# Nanobody variants against a RelE/ParE family toxin

The target is a type II toxin-antitoxin system RelE/ParE family toxin from Pseudomonadota.

Target sequence: MKKIAYSKSSLKVLRRLPTNEAKRIAQKIEQYASDPQSMANNVKALTGSPYIRLRVGDWRVIMDDQGSVLEILKIGPRGSVYE

Starting nanobody, numbered sequentially along its chain: QLQLVESGGGLVQPGGSLRLSCAASGFTIILYDTAWVRQPHGKGLEYIATINPGYHRLWYSDSVKGRFTISRDNAKNTLYLQMNSLKPEDTAMYYCARLALIDFEVEIEYKGQGTQVTVSS

Co-folded model of the target and the binder:
Amino acid sequence: MKKIAYSKSSLKVLRRLPTNEAKRIAQKIEQYASDPQSMANNVKALTGSPYIRLRVGDWRVIMDDQGSVLEILKIGPRGSVYE
Amino acid sequence: QLQLVESGGGLVQPGGSLRLSCAASGFTIILYDTAWVRQPHGKGLEYIATINPGYHRLWYSDSVKGRFTISRDNAKNTLYLQMNSLKPEDTAMYYCARLALIDFEVEIEYKGQGTQVTVSS
């Protein structure tokens, strides 16, 4: 299982969400960290970057899979405001 | 005022080398994802190499991997692209760009006016 590292901004989002939504997002991130192939249909590489995007329902997660470490960069609903 | 100014382009023979420079002003280059993108005549933009701020992560397109090296000099606020083993298909306008995540996509937020690289015998 990859070591998961959440950015400050991604933790802030999860802590503000209703518990079952935050739990669902966290569980899918952990599923990717344990078995990336199990999430292949929900993952897309972002050309021009080392980043991947994970889809969890109406939520999107930007991640950097460095091999032994998975960094969680951003979490937000689809169509969220520019950052 | 934010500016990105590319230089170092020119005419080179196949197999040759060039080094591109991009002087950034109006922002601190180490704090942003910055990249080289290119546009062959009559075609769309292609991302070729990116360096991110936090982890010194590098990304290269498959078309340039092993031949091109992106780097930066933080004291000079300058981004570089070392291009080796150049091929005719590398002929393009080369732009320095600041990237951003917009609506969970990688987008070009700013780019310069470009520097022409022509690889021809």

All structures and binding outcomes here are computer predictions rather than measurements.

## H56G/R57H

Can you tell whether H56G/R57H makes this nanobody a weaker binder?

Prediction: not weaker; stronger, in fact. The binder's R57 forms a salt bridge with target D64 and lies against P50 and Q66. The shorter histidine keeps P50 and both touches and hydrogen-bonds to D64. Position 56 has no lasting contact before or after.

Nearby, binder N52 gains a hydrogen bond to target D64 and binder Y55 meets target Q66, while binder D103 loses its bond to the target's G79 backbone. Flexible glycine may help the loop settle, but neither mutation is tested alone. This candidate becomes the parent, the design that subsequent mutations build on and are compared with.

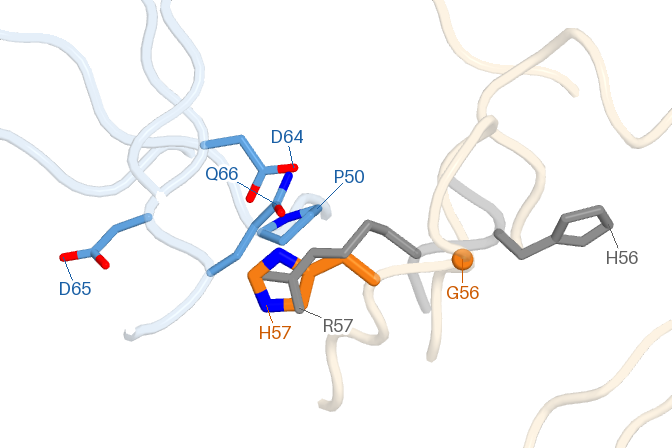
H56G/R57H beside target P50, D64, D65 and Q66, with old side chains gray, new ones orange and target residues blue. The close-ups each come from a single predicted structure, whose polar contacts are dashed; a bond that most other predictions lack is treated as absent in the text.

## L58F/W59N

Does L58F/W59N show enhanced affinity over the parent?

Prediction: no, greatly diminished. The parent's W59 spreads across the target loop of T47, G48, S49 and P50, whereas its L58 only grazes P50. The candidate cannot be placed reliably on the target. Losing the broad tryptophan ring is a plausible cause, though L58F may contribute. The parent stays.

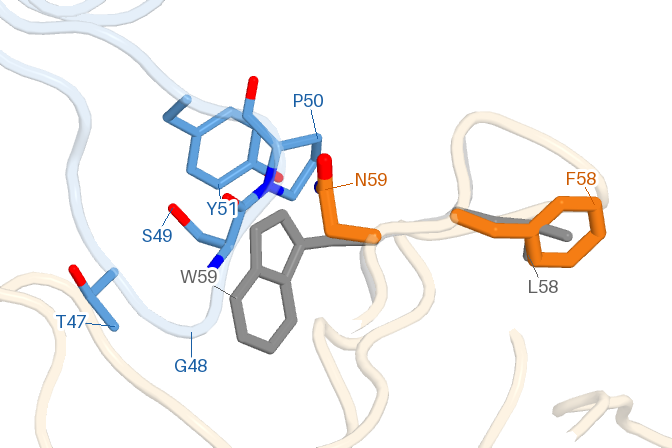
L58F/W59N laid onto the earlier design's pose, beside target residues T47 to Y51.

## D33Y/P53V

Briefly: what does D33Y/P53V do to binding?

Prediction: it impairs it severely. Binder D33 rests against target Y51 and hydrogen-bonds to it, and binder P53 brushes the same tyrosine. With no dependable complex for the candidate, its contacts are unknown. Replacing a small hydrogen-bond acceptor with a bulky ring may disrupt this site, but the two mutations cannot be separated. Neither is kept.

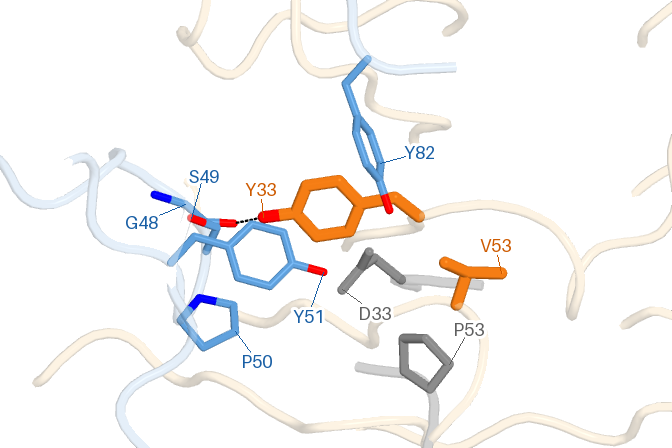
D33Y/P53V with target G48, S49, P50, Y51 and Y82.

## D103V

Is binding to the target enhanced by D103V?

Prediction: no, sharply diminished. The parent's D103 touches target Y82, and the valine candidate has no trustworthy binding arrangement. That contact hardly explains so large a loss; perhaps aspartate helps shape the binder's own loop. D103 stays.

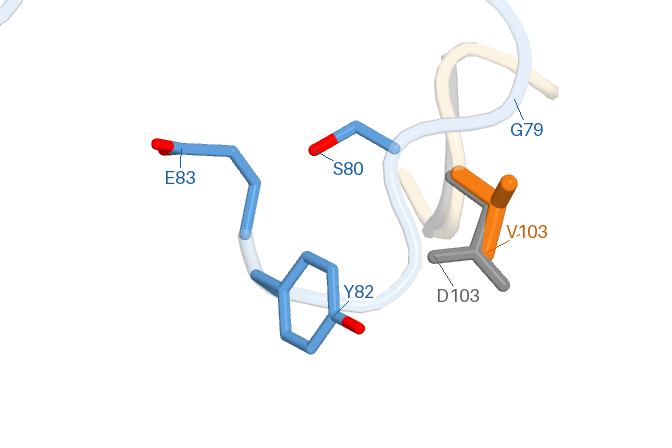
D103V near target G79, S80, Y82 and E83.

## N52T

Does the N52T candidate bind less well than the parent?

Prediction: no, it binds better. Binder N52 leans on target Y51 and hydrogen-bonds to D64. Threonine gives up that bond and sits against both target P50 and Y51. Its methyl group may suit these two rings well enough to outweigh the lost polar contact. N52T is carried forward.

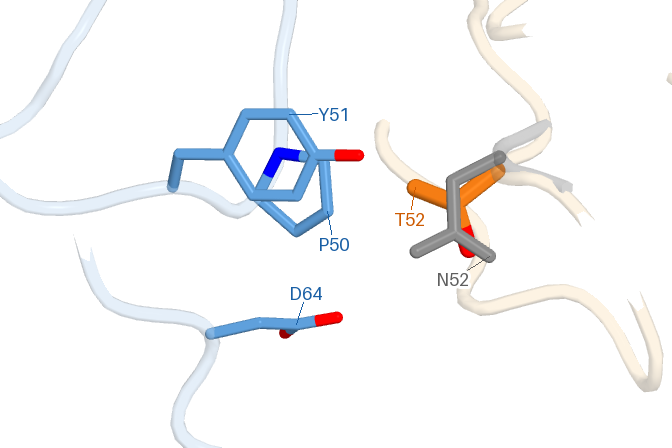
N52T beside target P50, Y51 and D64.

## W59M

How would binding shift if the binder took on W59M?

Prediction: it would likely weaken a great deal. Methionine still reaches target G48, S49 and P50, but loses T47. Being hydrophobic is apparently not enough, as a flexible chain offers less surface to this loop than a flat double ring. The parent keeps W59.

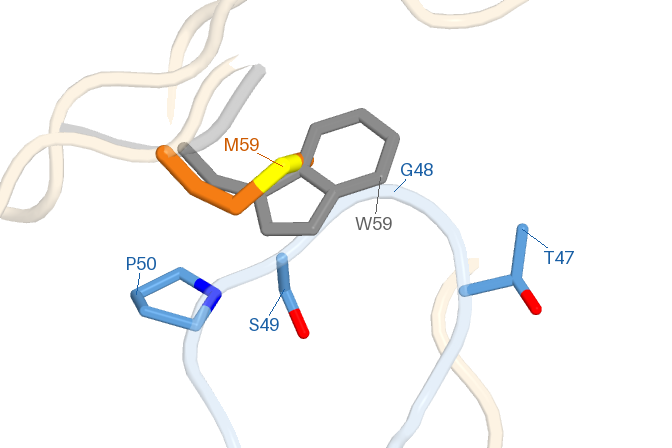
W59M with target T47, G48, S49 and P50.

## P53A/L101I

Would you say that P53A/L101I makes for a weaker binder?

Prediction: a stronger one, in fact. Alanine at binder position 53 gives up proline's faint contact with target Y51, while binder I101 lies against target Y51 and I62 just as leucine does. These contacts do not explain the gain, which could reflect a freer backbone at 53, a snugger shape at 101, or both. The pair joins the parent.

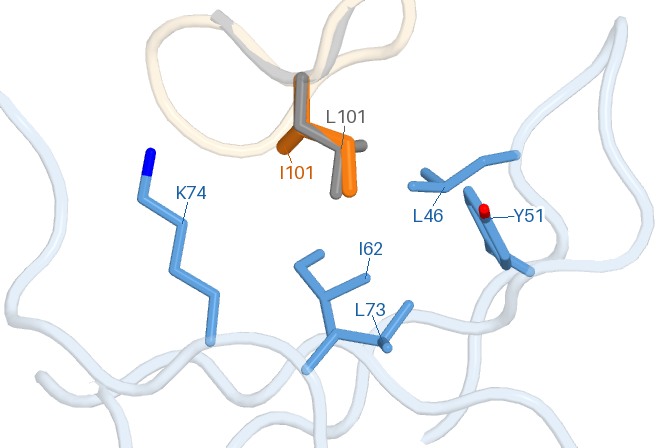
L101I among target L46, Y51, I62, L73 and K74.

## V106R

Does V106R show higher affinity than the parent?

Prediction: no, much lower. Binder V106 makes a nonpolar contact with target L46. Arginine leaves that leucine and lies against target Y51 instead, suggesting that a long, charged side chain is a poor substitute for a compact hydrophobic one here. The mutation is dropped.

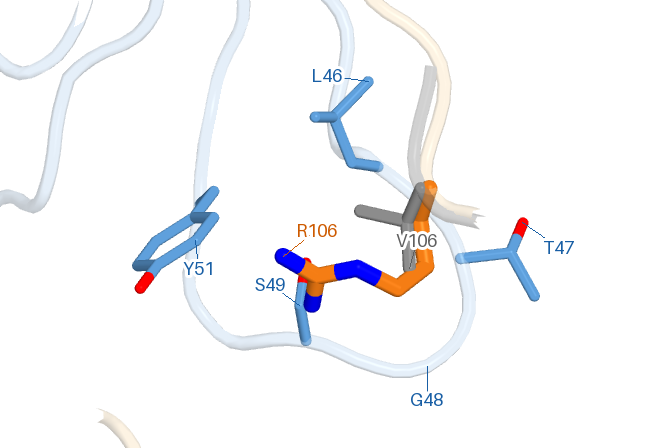
V106R with target L46, T47, G48, S49 and Y51.

## W59T

In short: W59T and binding?

Prediction: greatly impaired. In the present parent, W59 covers target T47 through P50 and also hydrogen-bonds to the S49 backbone. Threonine touches only S49 and P50 and lacks that bond. Binder H57 picks up target Q66 and binder V106 picks up S49, but these additions apparently cannot replace the ring. The parent is unchanged.

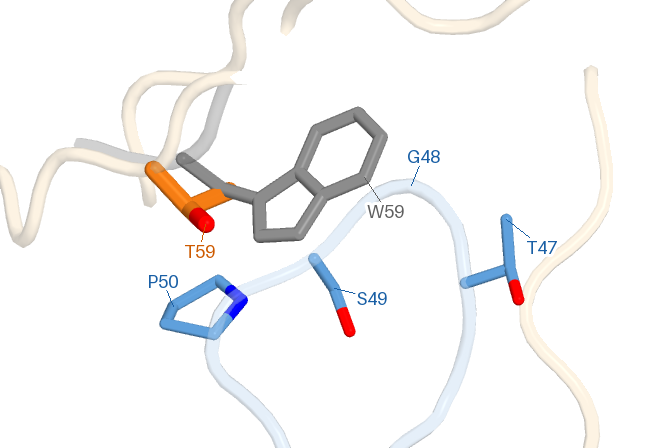
W59T beside the target loop from T47 to P50.

## D33F

Is binding enhanced by D33F?

Prediction: no, heavily diminished. Phenylalanine touches target S49 as well as Y51, but its side chain cannot make aspartate's hydrogen bond to Y51. Tested alone, this mutation suggests that binder position 33 needs a small polar partner for the tyrosine, which also fits the D33Y/P53V result. D33 is retained.

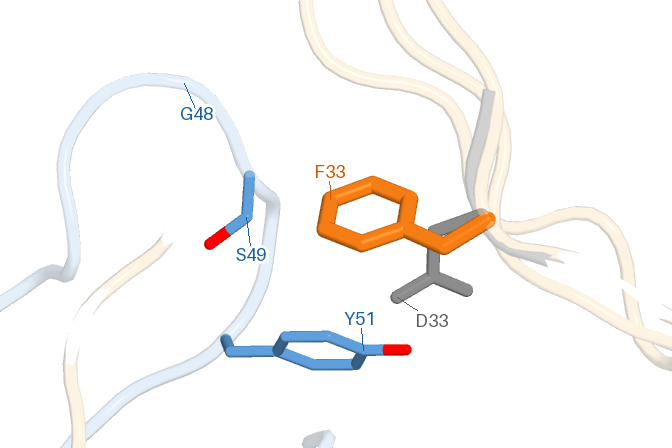
D33F near target G48, S49 and Y51.

## E105Q

Does E105Q bind the target less well than the parent?

Prediction: no, about as well. Binder E105 forms a salt bridge with target R53, which neutral glutamine only skims. The charge pair seems to add little, perhaps because its attraction is offset by the cost of drawing both charges away from water. With nothing gained, the parent keeps E105.

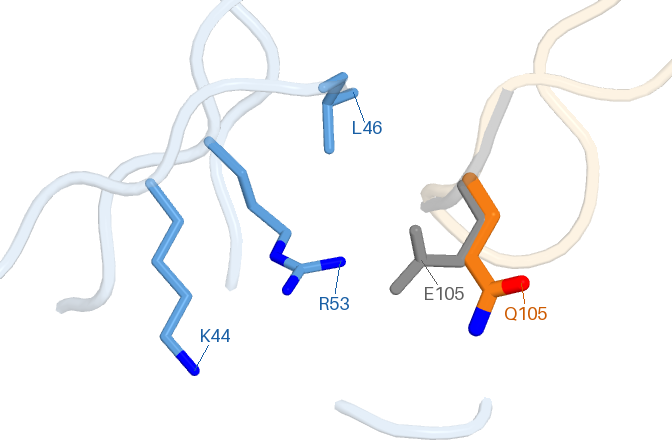
E105Q with target K44, L46 and R53.

## W59H

How would binding shift with W59H?

Prediction: it would likely become far weaker. Histidine keeps target S49 and P50 but loses T47, G48 and the bond to the S49 backbone, although binder V106 gains a contact with S49. A smaller aromatic ring seems unable to span the loop. Tryptophan remains.

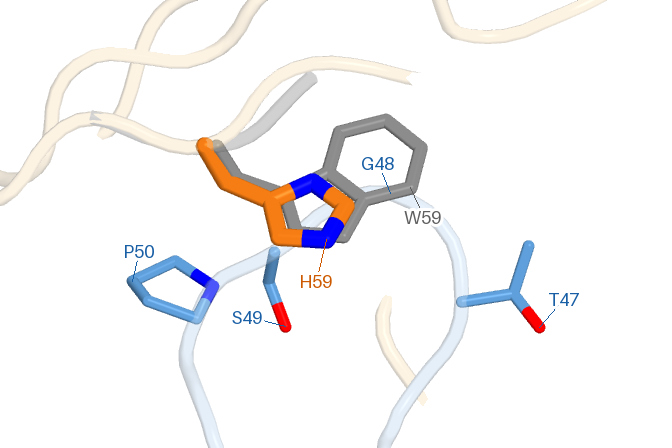
W59H alongside target T47, G48, S49 and P50.

## H57I

Might H57I make this nanobody a weaker binder?

Prediction: yes, a much weaker one. Isoleucine preserves the contact with target P50 but loses both the packing and the hydrogen bond that histidine makes with D64. This acidic residue on a target strand probably favors a neighbor that can donate a hydrogen bond. The candidate is set aside.

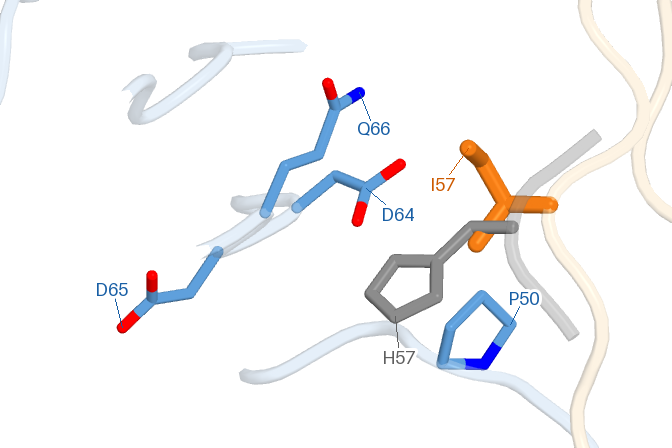
H57I with target P50, D64, D65 and Q66.

## L99I/F104Y

Does L99I/F104Y improve on the parent's affinity?

Prediction: no, it diminishes it. Binder position 99 scarcely reaches target G48 with either residue. Binder F104 nestles against the target's strand residues R60, I62, K74, I75 and G76, while its backbone hydrogen-bonds to target R53.

Tyrosine keeps that bond and adds one to the G76 backbone, but loses R60 and I75. The hydroxyl may shift the ring out of its best fit, though an effect of L99I cannot be excluded. Neither mutation is adopted.

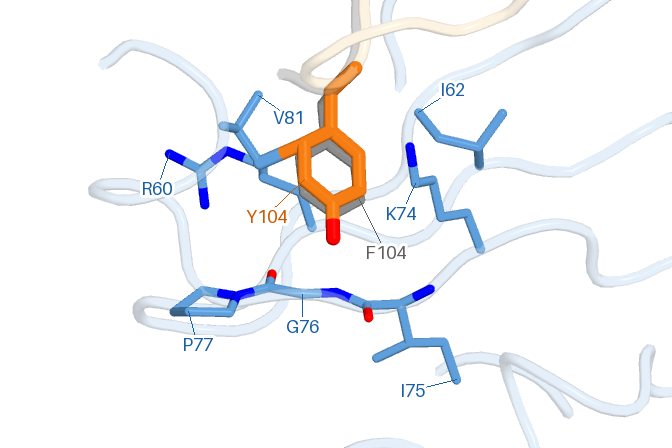
F104Y among target R60, I62, K74, I75 and G76.

## L31K

Briefly: L31K and binding?

Prediction: it improves it. Neither leucine nor lysine at binder position 31 makes a persistent contact with the target, so the contacts offer no explanation and the effect may be indirect. L31K becomes part of the parent.

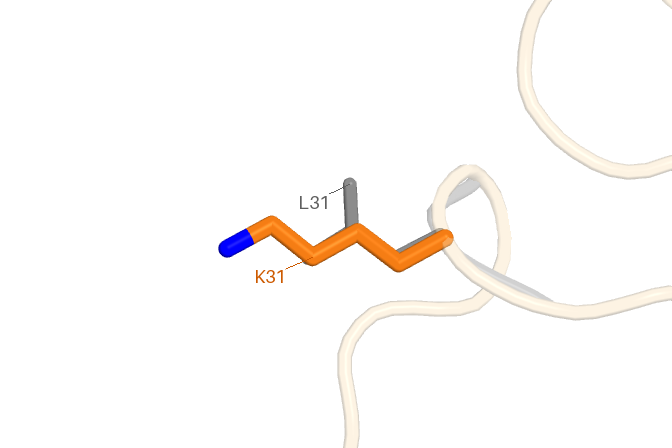
L31K, with no target residue close enough to be drawn.

## H57Y

Is binding to the target enhanced by H57Y?

Prediction: no, diminished. Tyrosine rests on target Q66 and gives up histidine's contacts with P50 and D64, including the hydrogen bond. Binder Y55 loses its own contact with Q66, while binder Y47 and D103 gain target T47 and G79, respectively. As with isoleucine, leaving D64 is a likely cost, though the decline is smaller here. H57 stays.

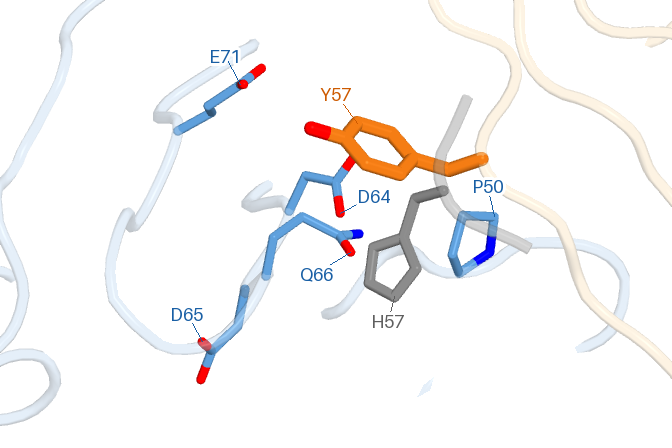
H57Y near target P50, D64, D65, Q66 and E71.

## W59Q/F104A

Does W59Q/F104A bind less well than the parent?

Prediction: yes, far less well. Binder Q59 still hydrogen-bonds to the target's S49 backbone and touches S49 and P50, but loses T47 and G48. Binder A104 retains the backbone bond to target R53, yet of phenylalanine's packing partners only R60 remains. Elsewhere, binder Y47 reaches target T47 and binder V106 reaches S49.

Since both hydrogen bonds survive, lost aromatic surface is the likely cause, although each mutation's share is unknown. The parent stands.

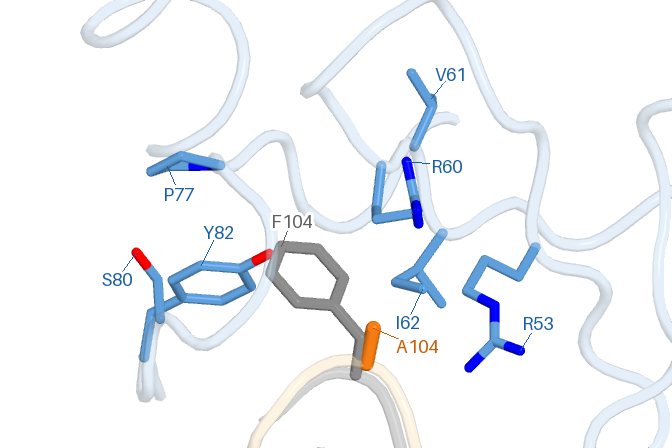
F104A with target R53, R60, V61, I62 and P77.

## The resulting design

The best candidate overall carries L31K/N52T/P53A/H56G/R57H/L101I. It is predicted to bind far better than the starting nanobody, and its interface is modelled with confidence.

Final sequence: QLQLVESGGGLVQPGGSLRLSCAASGFTIIKYDTAWVRQPHGKGLEYIATITAGYGHLWYSDSVKGRFTISRDNAKNTLYLQMNSLKPEDTAMYYCARLAIIDFEVEIEYKGQGTQVTVSS

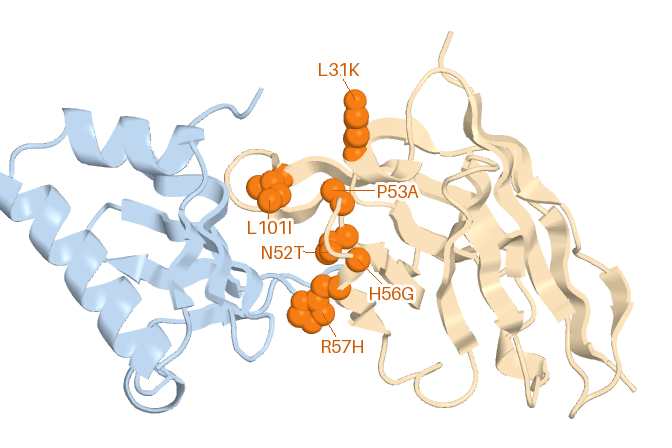
The whole final complex, with the target pale blue, the binder pale orange and side chains that differ from the start as orange spheres.

## What does this target want from a binder?

The predictions favor broad aromatic cover at two sites. The clearest is the target's T47 to P50 loop, where every replacement tried for binder W59 fares far worse. The other is the strand surface around target I62, K74 and I75, occupied by binder F104, although the evidence there comes only from paired mutations.

Around target Y51, they favor a small hydrogen-bonding aspartate at binder position 33, a compact threonine at 52 and an aliphatic residue at 101. Toward target D64, histidine is the best-supported choice at binder position 57, and target L46 appears to suit the small, nonpolar binder V106. Binder Y47 and T50 meet target G48, and binder Y55 meets target Q66, but these positions are untested.

The predictions argue against shrinking the rings at binder positions 59 and 104, placing an aromatic at 33 or arginine at 106, and abandoning target D64. The salt bridge from binder E105 seems dispensable. They also favor lysine over leucine at 31 and aspartate over valine at 103, so binder positions without a steady contact in the final complex still deserve care.